User: The target is Endonuclease V.

Target sequence: MTRINLVDPTELSRQHLVAEYRELPRIFALVRAAQSKGLRPSDLKAPTAYVLGRGHMLFFYDKCMFLLRRQQSLIREMRSRGYNPNFAYPNDLITGLDQHWLGDYEPTDAALAINRARIKERTK

Starting antibody Fv, numbered sequentially along each chain: VH: EVKLEESGGGLVQPGGSMKLSCVASGFTSILYGFNWVRQSPEKGLEWVAEIENTLDDEVTYYAESVKGRFTISSDKSKRSVYLQMNNLRAEDTGIYFCSLQTFSGEYWGQGTLVTVSS VL: QAVVTQESALTTSPGETVTLTCRSSTGADTEMFSANWVQEKPDHLFTGLIGGTNKRAPGVPARFSGSLIGDKAALTITGAQTDDEAIYFCALRHKNQRVFGGGTKLTVL

A model of the two together, with the target as the first chain:
């Protein structure tokens, strides 16, 4: 299962970059499913910090503006490498989402270290 | 309904300068790209420049043929996009269109004629 | 520098299905391929039809569809109409550059 990275997309291999670009939009579908069931962020018991294991996706449910910004950054890096992703303007990802899902997030040094260690492990 | 209107074209001598404007209305997207595209009989349709609105900033891109001479910019308060053209050449002659790229497609203005001639 | 190649002209008849293609000189070496299609009618009336290879713009008739066929982008008109007579441009992106093809003149007789 592909994880959402926190490092600048320039640090990612082609395989990791493309995989994250494809996987990241799935979180918005999960958030929409939770919203349609009447759930709020407080109902999810999401982790309080970035984790690689259980709850990885739940951590991001209320950070959809961070995710949108991340997707845009992935697209920009892919284009600079000569790739040609289909969805240059991913506006539809947040369409219809309630405000309490549209939070932002600033990665801590600890979260970045976790992510870099995972990336290094998967590069070999 | 999205509407785009270009202005500022005209006759200019080689080496001269000109500024094109595009006024846009009727769109609500927060991520989009404005483009200048020109058309001439000799070269057909040629992309010139793009300014993309991101969540954090605006990012610009230029065709190699215009880098260093042309500058694309925007003023969101006026719903306007501009193309400053310097050191104009005969090869820059054409009809200049403003277009807006959104999630699913593009909207185009009617064009403004730029003639670079002695 | 990428070069985008399209058929120069195609002829079809009302009710027929016609496919226009678009190929990049560099597209064979990339894992991703994305095309936009734009229609030009007299006098310089441009309408965006397809973005992201296969996404029809709002208000564009359903007879227009976009796809990938092998290493080419394709615009298919299913059930062509006489008012589909126009020039159709393909635009591709490569390393933050947009490149237009030469356009395909479609005649509907």
């Amino acid at each position: 299962m592909t994880r959402i990275n926190l490092v600048d997309p320039t640090e990612l291999s082609r395989q990791h970059l493309v995989a994250e670009y494809r996987e990241l939009p799935r979180i918005f579908a999960l958030v929409r499913a939770a919203q349609s069931k009447g759930l709020r962020p407080s109902d999810l018991k999401a982790p309080t910090a970035y984790v690689l294991g259980r709850g990885h996706m739940l951590f991001f449910y209320d950070k959809c503006m961070f995710l949108l910004r991340r997707q845009q950054s992935l697209i920009r890096e892919m284009r600079s490498r000569g790739y040609n992703p289909n969805f240059a303007y991913p506006n539809d990802l947040i369409t219809g989402l309630d405000q309490h899902w549209l939070g932002d997030y600033e990665p801590t040094d600890a979260a970045l270290a976790i992510n870099r260690a995972r990336i290094k492990e998967r590069t070999k | 309904e999205v509407k785009l209107e270009e202005s500022g074209g005209g006759l200019v001598q080689p080496g001269g300068s000109m500024k094109l404007s595009c006024v846009a209305s009727g769109f609500t997207s927060i991520l989009y790209g404005f483009n200048w595209v020109r058309q001439s009989p000799e070269k057909g349709l040629e992309w010139v420049a793009e300014i993309e609105n991101t969540l954090d900033d605006e990012v610009t891109y230029y065709a190699e043929s215009v880098k260093g001479r042309f500058t694309i910019s925007s003023d969101k308060s006026k719903r306007s996009v501009y193309l400053q053209m310097n050191n104009l050449r005969a090869e820059d002659t054409g009809i200049y269109f403003c277009s807006l790229q959104t999630f699913s497609g593009e909207y185009w203005g009617q064009g403004t004629l730029v003639t670079v001639s002695s | 520098q990428a070069v985008v190649t399209q058929e120069s002209a195609l002829t079809t008849s009302p009710g027929e299905t016609v496919t226009l293609t678009c190929r990049s000189s560099t597209g064979a070496d990339t894992e991703m391929f994305s095309a936009n299609w734009v229609q030009e009618k007299p006098d310089h009336l441009f309408t965006g039809l397809i973005g992201g290879t296969n996404k029809r713009a709002p208000g564009v008739p359903a007879r227009f569809s976009g796809s990938l066929i092998g290493d080419k982008a394709a615009l298919t008109i299913t059930g062509a109409q006489t008012d589909d007579e126009a020039i159709y441009f393909c635009a591709l992106r490569h390393k933050n550059q947009r490149v237009f093809g030469g356009g395909t003149k479609l005649t509907v007789l």

All structures and outcomes here come from prediction rather than measurement.

What does heavy Y32R do?

Expert: It brings a large predicted loss. Heavy Y32, in CDR-H1, only grazes target Y89, yet with arginine there the antibody can no longer be placed reliably on the target. That faint contact doesn't explain so large an effect. The starting sequence remains the working design.

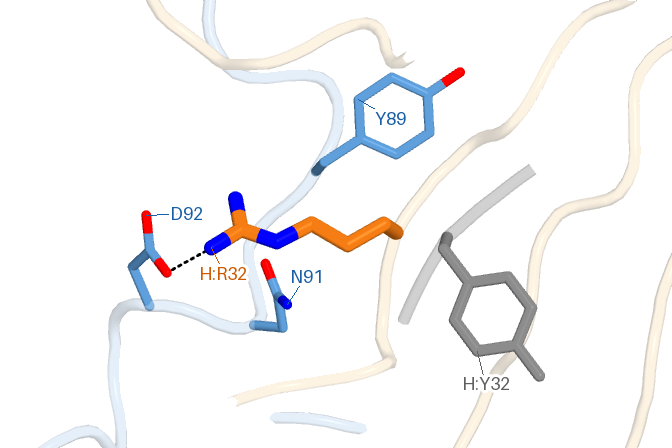
Heavy Y32R is shown near target Y89, N91 and D92, with the old side chain gray, the new one orange and target residues blue. Only one of the repeated predictions is pictured each time, with dashes for its possible hydrogen bonds; a bond that most other predictions lack is treated as absent in the text.

User: What about light K95F?

Expert: This is a predicted gain. In CDR-L3, the lysine rests against target G82 alone, while phenylalanine also reaches S80 and R81 at the end of a helix. A flat ring probably covers this surface better, and it removes a positive charge near target arginines. The variant becomes the working design.

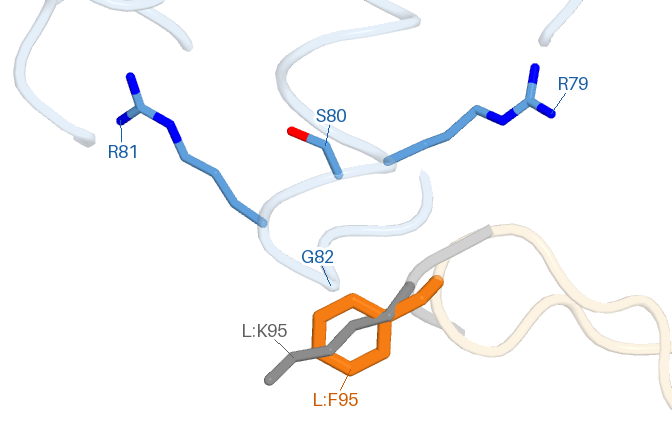
Light K95F is shown with target R79, S80, R81 and G82.

User: And heavy L31T/F103L together?

Expert: The pair is expected to hurt, so it is dropped. Heavy L31 lies against target L68, Q72, P90 and N91, whereas threonine keeps only N91, hydrogen bonding to its backbone. In CDR-H3, leucine at 103 retains target F87 and D92 but loses Y89. Heavy L55 also loses its backbone hydrogen bond to target Q72. Reduced packing is a plausible cause, though the substitutions can't be judged separately.

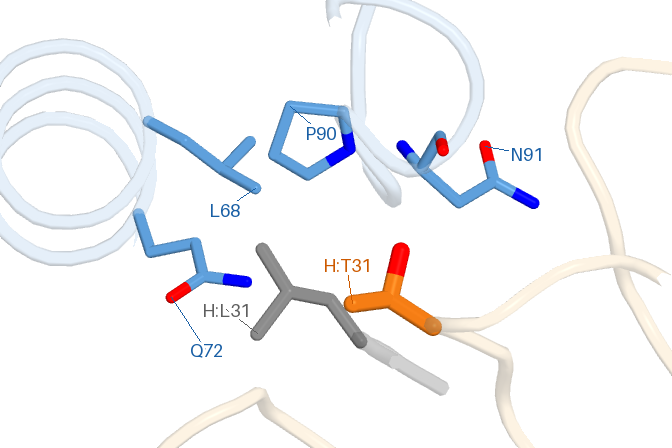
Heavy L31T is shown with target L68, Q72, P90 and N91.

User: How does heavy Y32H fare?

Expert: The prediction is essentially unchanged, and tyrosine stays. Histidine brushes target Y89 just as lightly, and the loss of a contact between light K55 and target F87 has little apparent cost. Given the arginine result, this position may prefer a mostly uncharged ring.

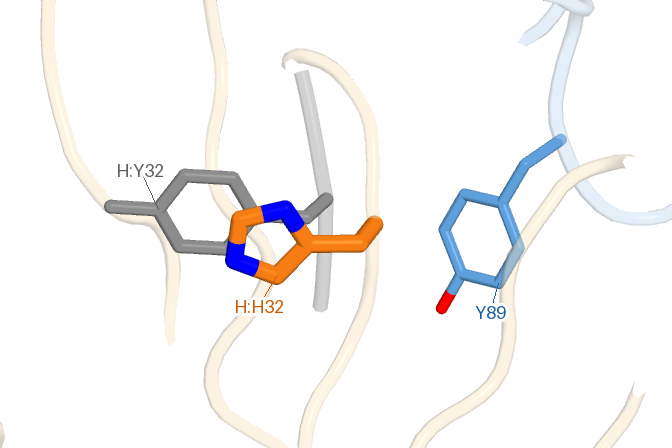
Heavy Y32H is shown beside target Y89.

User: What happens with heavy D56S/light S34N?

Expert: The variant comes out about even and isn't kept. In CDR-H2, heavy 56 trades a salt bridge with target R69 for a hydrogen bond. In CDR-L1, light 34 goes from touching target N84 to touching N86 and hydrogen bonding to the P85 backbone. Elsewhere, light K55 gains a salt bridge with target D92 and light F33 a backbone bond with N84, while heavy L55 loses its bond to Q72. These shifts may offset one another.

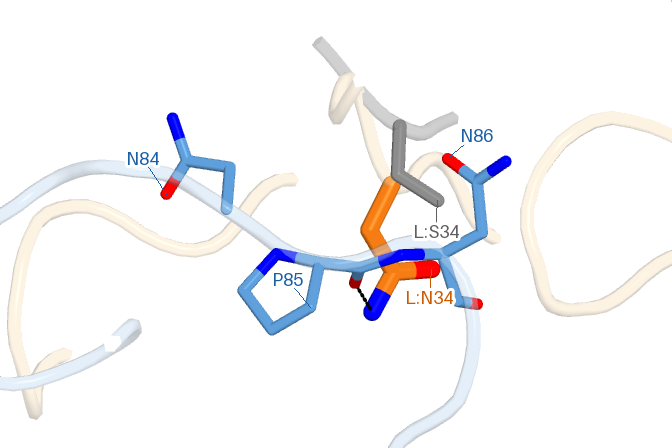
Light S34N is shown with target N84, P85 and N86.

User: And heavy D56N alone?

Expert: Again there is no clear predicted change, so aspartate stays. The neutral amide gives up the salt bridge and hardly reaches target R69, while light E31 picks up a contact with target R22. The salt bridge appears dispensable, perhaps because water competes for such charges.

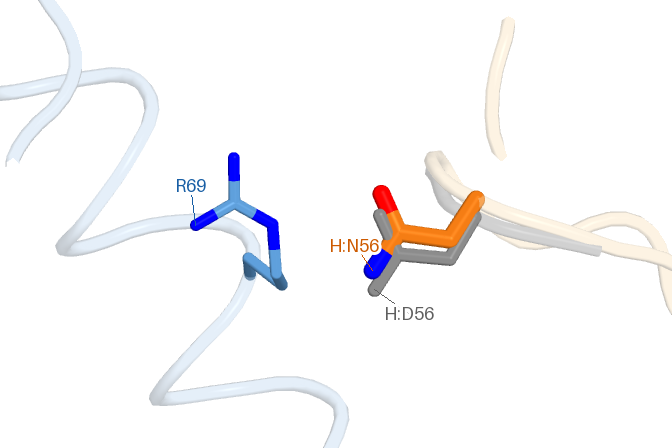
Heavy D56N is shown beside target R69.

User: Does heavy T102G matter?

Expert: It is predicted to make little difference. This CDR-H3 residue has only a glancing contact with target Y89 before and after, which suggests its side chain contributes little. A backbone hydrogen bond appears between light F33 and target N84, but the working design keeps threonine.

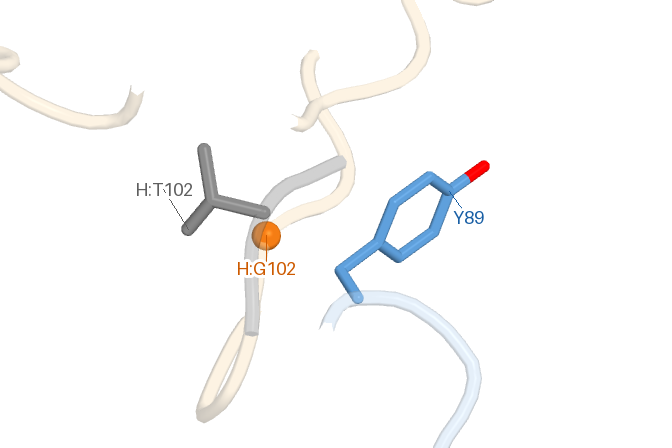
Heavy T102G is shown beside target Y89.

User: What about light F95Y?

Expert: It is expected to neither help nor hurt. Tyrosine covers the same target S80, R81 and G82, so the ring seems to be what counts, with the hydroxyl adding nothing evident. Phenylalanine is retained.

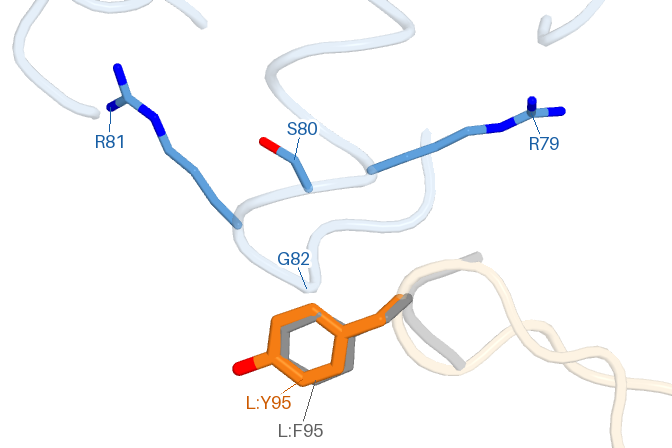
Light F95Y is shown with target R79, S80, R81 and G82.

User: How about heavy L55D/light G52T?

Expert: The predicted loss is large, with no dependable model of the complex, and both are discarded. Heavy L55, in CDR-H2, sits against M65, L68 and R69 on a target helix, and its backbone hydrogen bonds to Q72. Aspartate would put a charge on that partly hydrophobic patch. Light G52, in CDR-L2, skims target N86 and F87, where threonine might crowd the loop or strain the antibody backbone. Either or both could be responsible.

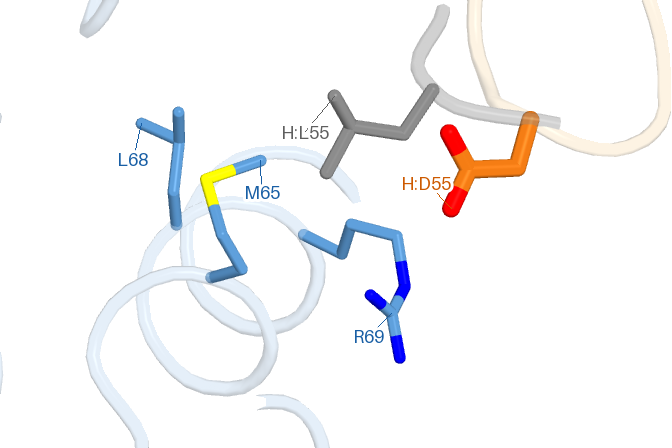
Heavy L55D is shown with target M65, L68 and R69.

User: What does heavy T102N do?

Expert: It leaves the prediction about level and isn't adopted. Like threonine and glycine, asparagine makes only marginal contact with target Y89, so this position seems tolerant of small or polar residues.

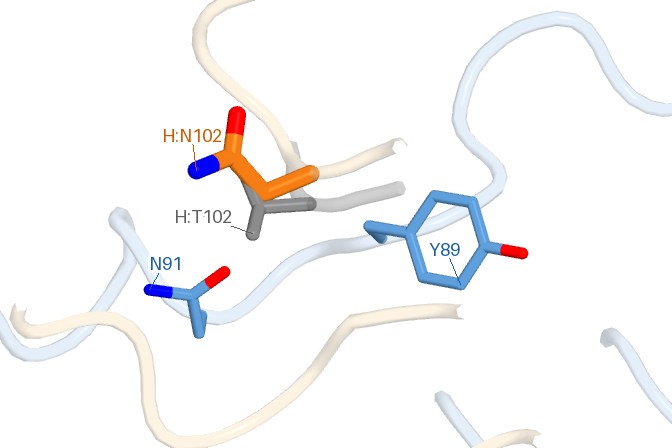
Heavy T102N is shown with target Y89 and N91.

User: And heavy D56Y/light S34I?

Expert: This combination is expected to hurt badly, and no trustworthy binding arrangement emerges. It replaces the salt bridge partner of target R69 and a serine lying against target N84. Since heavy D56N is tolerated, losing the charge alone is an unlikely explanation. Added bulk or hydrophobicity at either site is more plausible, but which site is unresolved. The working design stands.

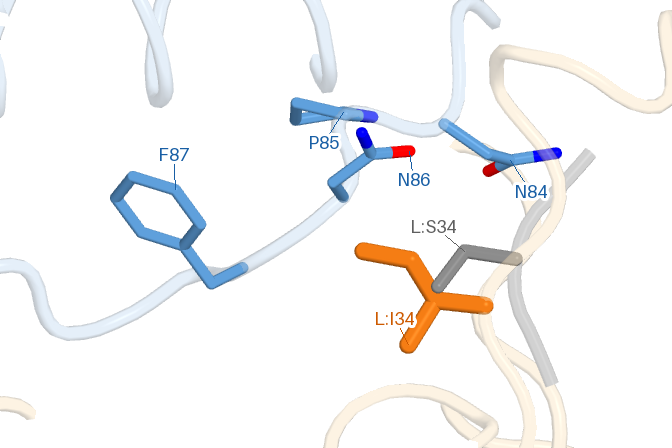
Light S34I is shown with target N84, P85, N86 and F87.

User: What about heavy F103N?

Expert: That gives a predicted gain and is carried forward. Phenylalanine contacts target F87, Y89 and D92. Asparagine lets go of D92, stays against both aromatic residues, and adds hydrogen bonds to the backbone of A88 and Y89. Heavy I30 also gains a backbone bond to target N91. A short polar side chain can satisfy loop backbone groups that a phenyl ring cannot, which probably accounts for the improvement.

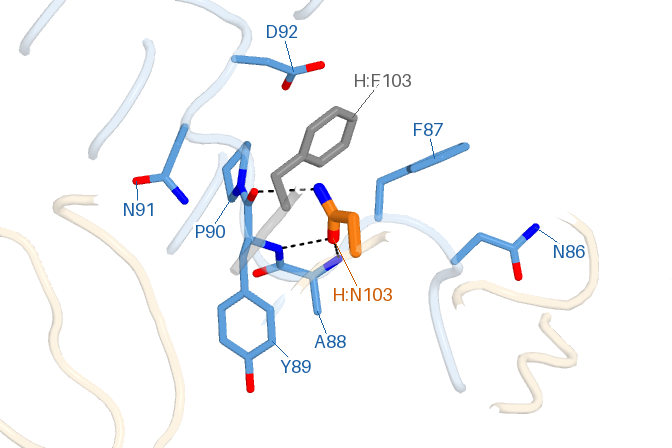
Heavy F103N is shown with the target stretch from N86 to D92.

User: What if that position then takes tyrosine, heavy N103Y?

Expert: The result is a predicted loss, so asparagine stays. Tyrosine restores the phenylalanine's contacts with target F87, Y89 and D92, but the hydrogen bonds to the A88 and Y89 backbone disappear. Its hydroxyl presumably sits too far out to replace them. Meanwhile, light R93 takes over from light S34 in bonding to target N84.

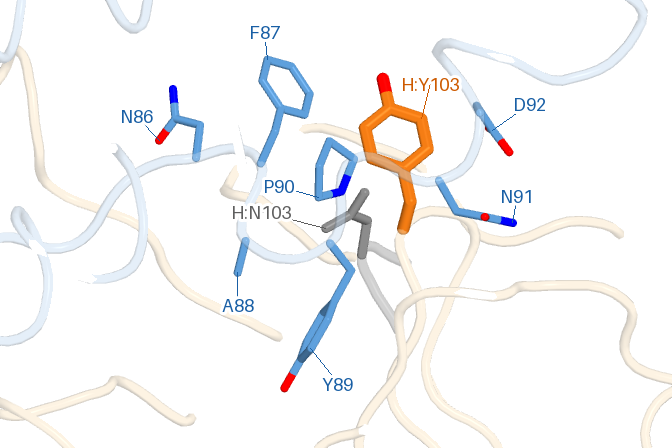
Heavy N103Y is shown with the target stretch from N86 to D92.

User: How does light M32L compare?

Expert: It is roughly neutral in the prediction, and methionine is kept. In CDR-L1, light M32 nestles among target Y21, M78, Y83, N84 and P85. Leucine packs against just V18 and Y83 but preserves the backbone-to-backbone hydrogen bond with N84. Heavy N103 also loses its bonds to target A88 and Y89. The contacts don't explain why these losses cost so little, which is a caution against leaning on any single bond.

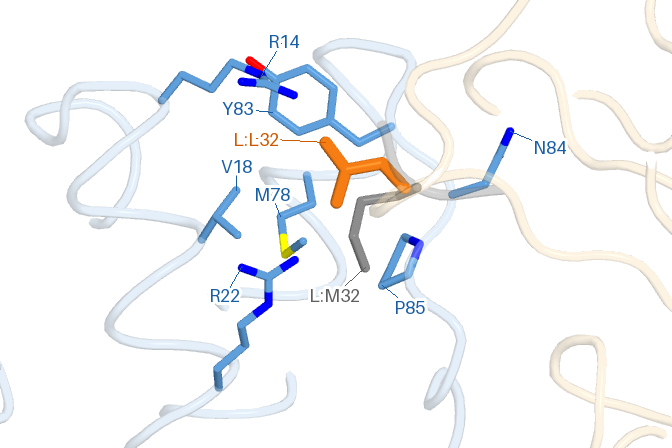
Light M32L is shown with target residues including V18, M78, Y83, N84 and P85.

User: What about heavy Q101L/N103D?

Expert: Together they are expected to help, and the variant becomes the working design. In CDR-H3, leucine lies against target Y89 as glutamine does. Aspartate matches asparagine's contacts with target F87 and Y89 and its hydrogen bonds to the A88 and Y89 backbone. With the same partners throughout, the cause is unclear. Leucine may suit the aromatic ring better, or the carboxylate may accept stronger hydrogen bonds, but neither substitution can be credited alone.

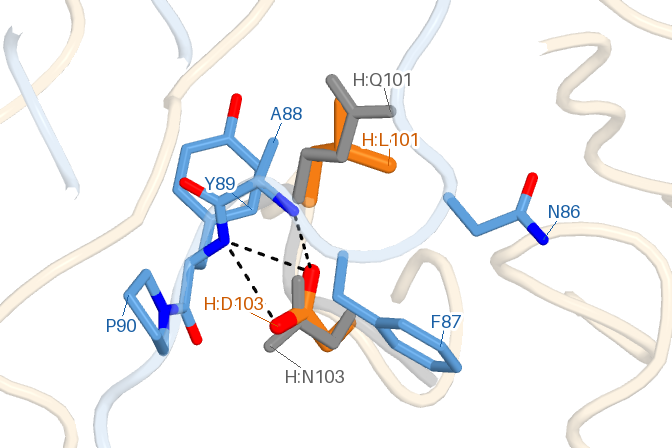
Heavy Q101L/N103D is shown with target N86, F87, A88, Y89 and P90.

User: And heavy L31E?

Expert: A large predicted loss follows, so leucine remains. It packs against target L68, Q72, Y89, P90 and N91, with its backbone hydrogen bonded to N91. Glutamate keeps only a faint touch on N91, and neighboring heavy I30 loses its bond to that residue too. This largely nonpolar site probably accommodates a charge poorly.

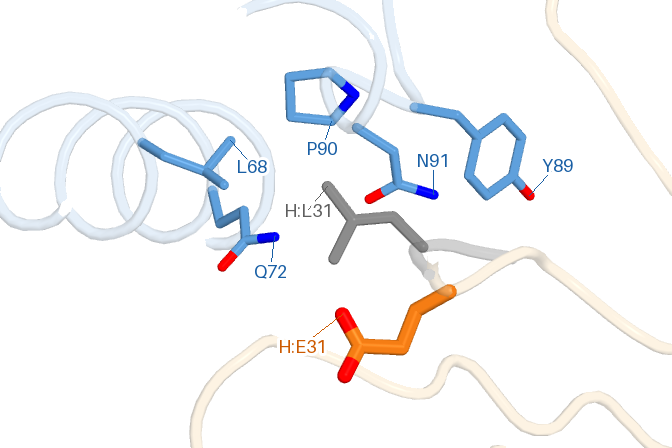
Heavy L31E is shown with target L68, Q72, Y89, P90 and N91.

User: How does light M32L fare in the current working design?

Expert: Once more there is no appreciable predicted change, and methionine stays. Leucine gives up packing with target Y21, M78, N84 and P85, but keeps Y83 and the backbone bond to N84. Those features survive in both leucine variants and may matter more than methionine's longer reach.

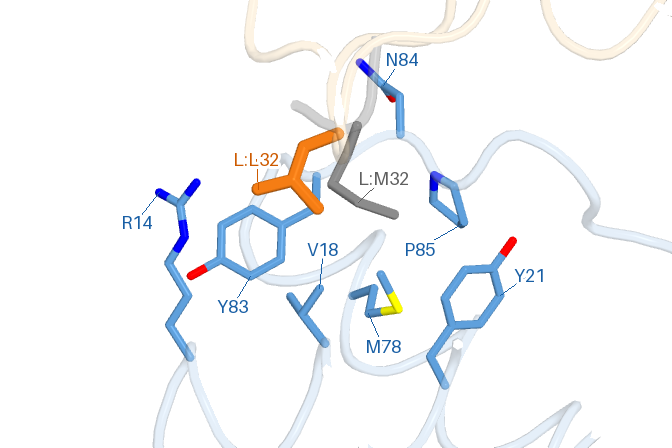
Light M32L is shown with target residues including Y21, M78, Y83, N84 and P85.

User: Which design is best overall?

Expert: It is the one carrying light K95F and heavy Q101L/F103D, with position 103 reached by way of asparagine. It shows a large predicted gain over the start, and its interface is modelled with confidence.

Final sequence: VH: EVKLEESGGGLVQPGGSMKLSCVASGFTSILYGFNWVRQSPEKGLEWVAEIENTLDDEVTYYAESVKGRFTISSDKSKRSVYLQMNNLRAEDTGIYFCSLLTDSGEYWGQGTLVTVSS VL: QAVVTQESALTTSPGETVTLTCRSSTGADTEMFSANWVQEKPDHLFTGLIGGTNKRAPGVPARFSGSLIGDKAALTITGAQTDDEAIYFCALRHFNQRVFGGGTKLTVL

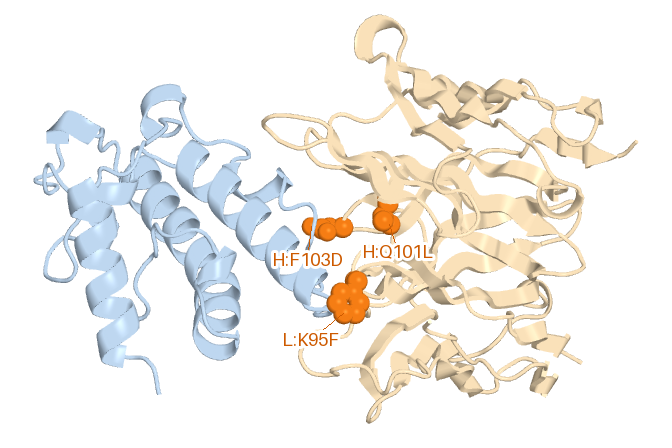
The final complex is shown with the target pale blue, the antibody pale orange and the side chains that differ from the start as orange spheres.

User: What does this target want from a binder?

Expert: The predictions favor a binder that grips the target loop from G82 to P90 and the helical surfaces beside it. They favor a short polar side chain at heavy 103, asparagine or aspartate, to reach the A88 and Y89 backbone, with leucine at heavy 101 accompanying the aspartate. Light 95 does best with an aromatic ring over target S80 to G82. Heavy 31 suits leucine, which bridges target L68 and P90. Leucine at heavy 55 also looks worth keeping against target M65 and L68, though it is never changed alone.

In the final model, heavy E50 and E52 hydrogen bond to target Y89, and acidic residues pair with target arginines: heavy E52 with R79, heavy D56 with R69, light D29 with R14, and light E31 with R14 and R22. Of these, only heavy D56 is varied, and its charge seems optional. Heavy 102 accepts glycine or asparagine, and light 32 accepts leucine.

The predictions disfavor glutamate at heavy 31, arginine at heavy 32 and an aromatic ring at heavy 103. They also argue against the pairs heavy L31T/F103L, heavy L55D/light G52T and heavy D56Y/light S34I, without showing which member of each is at fault.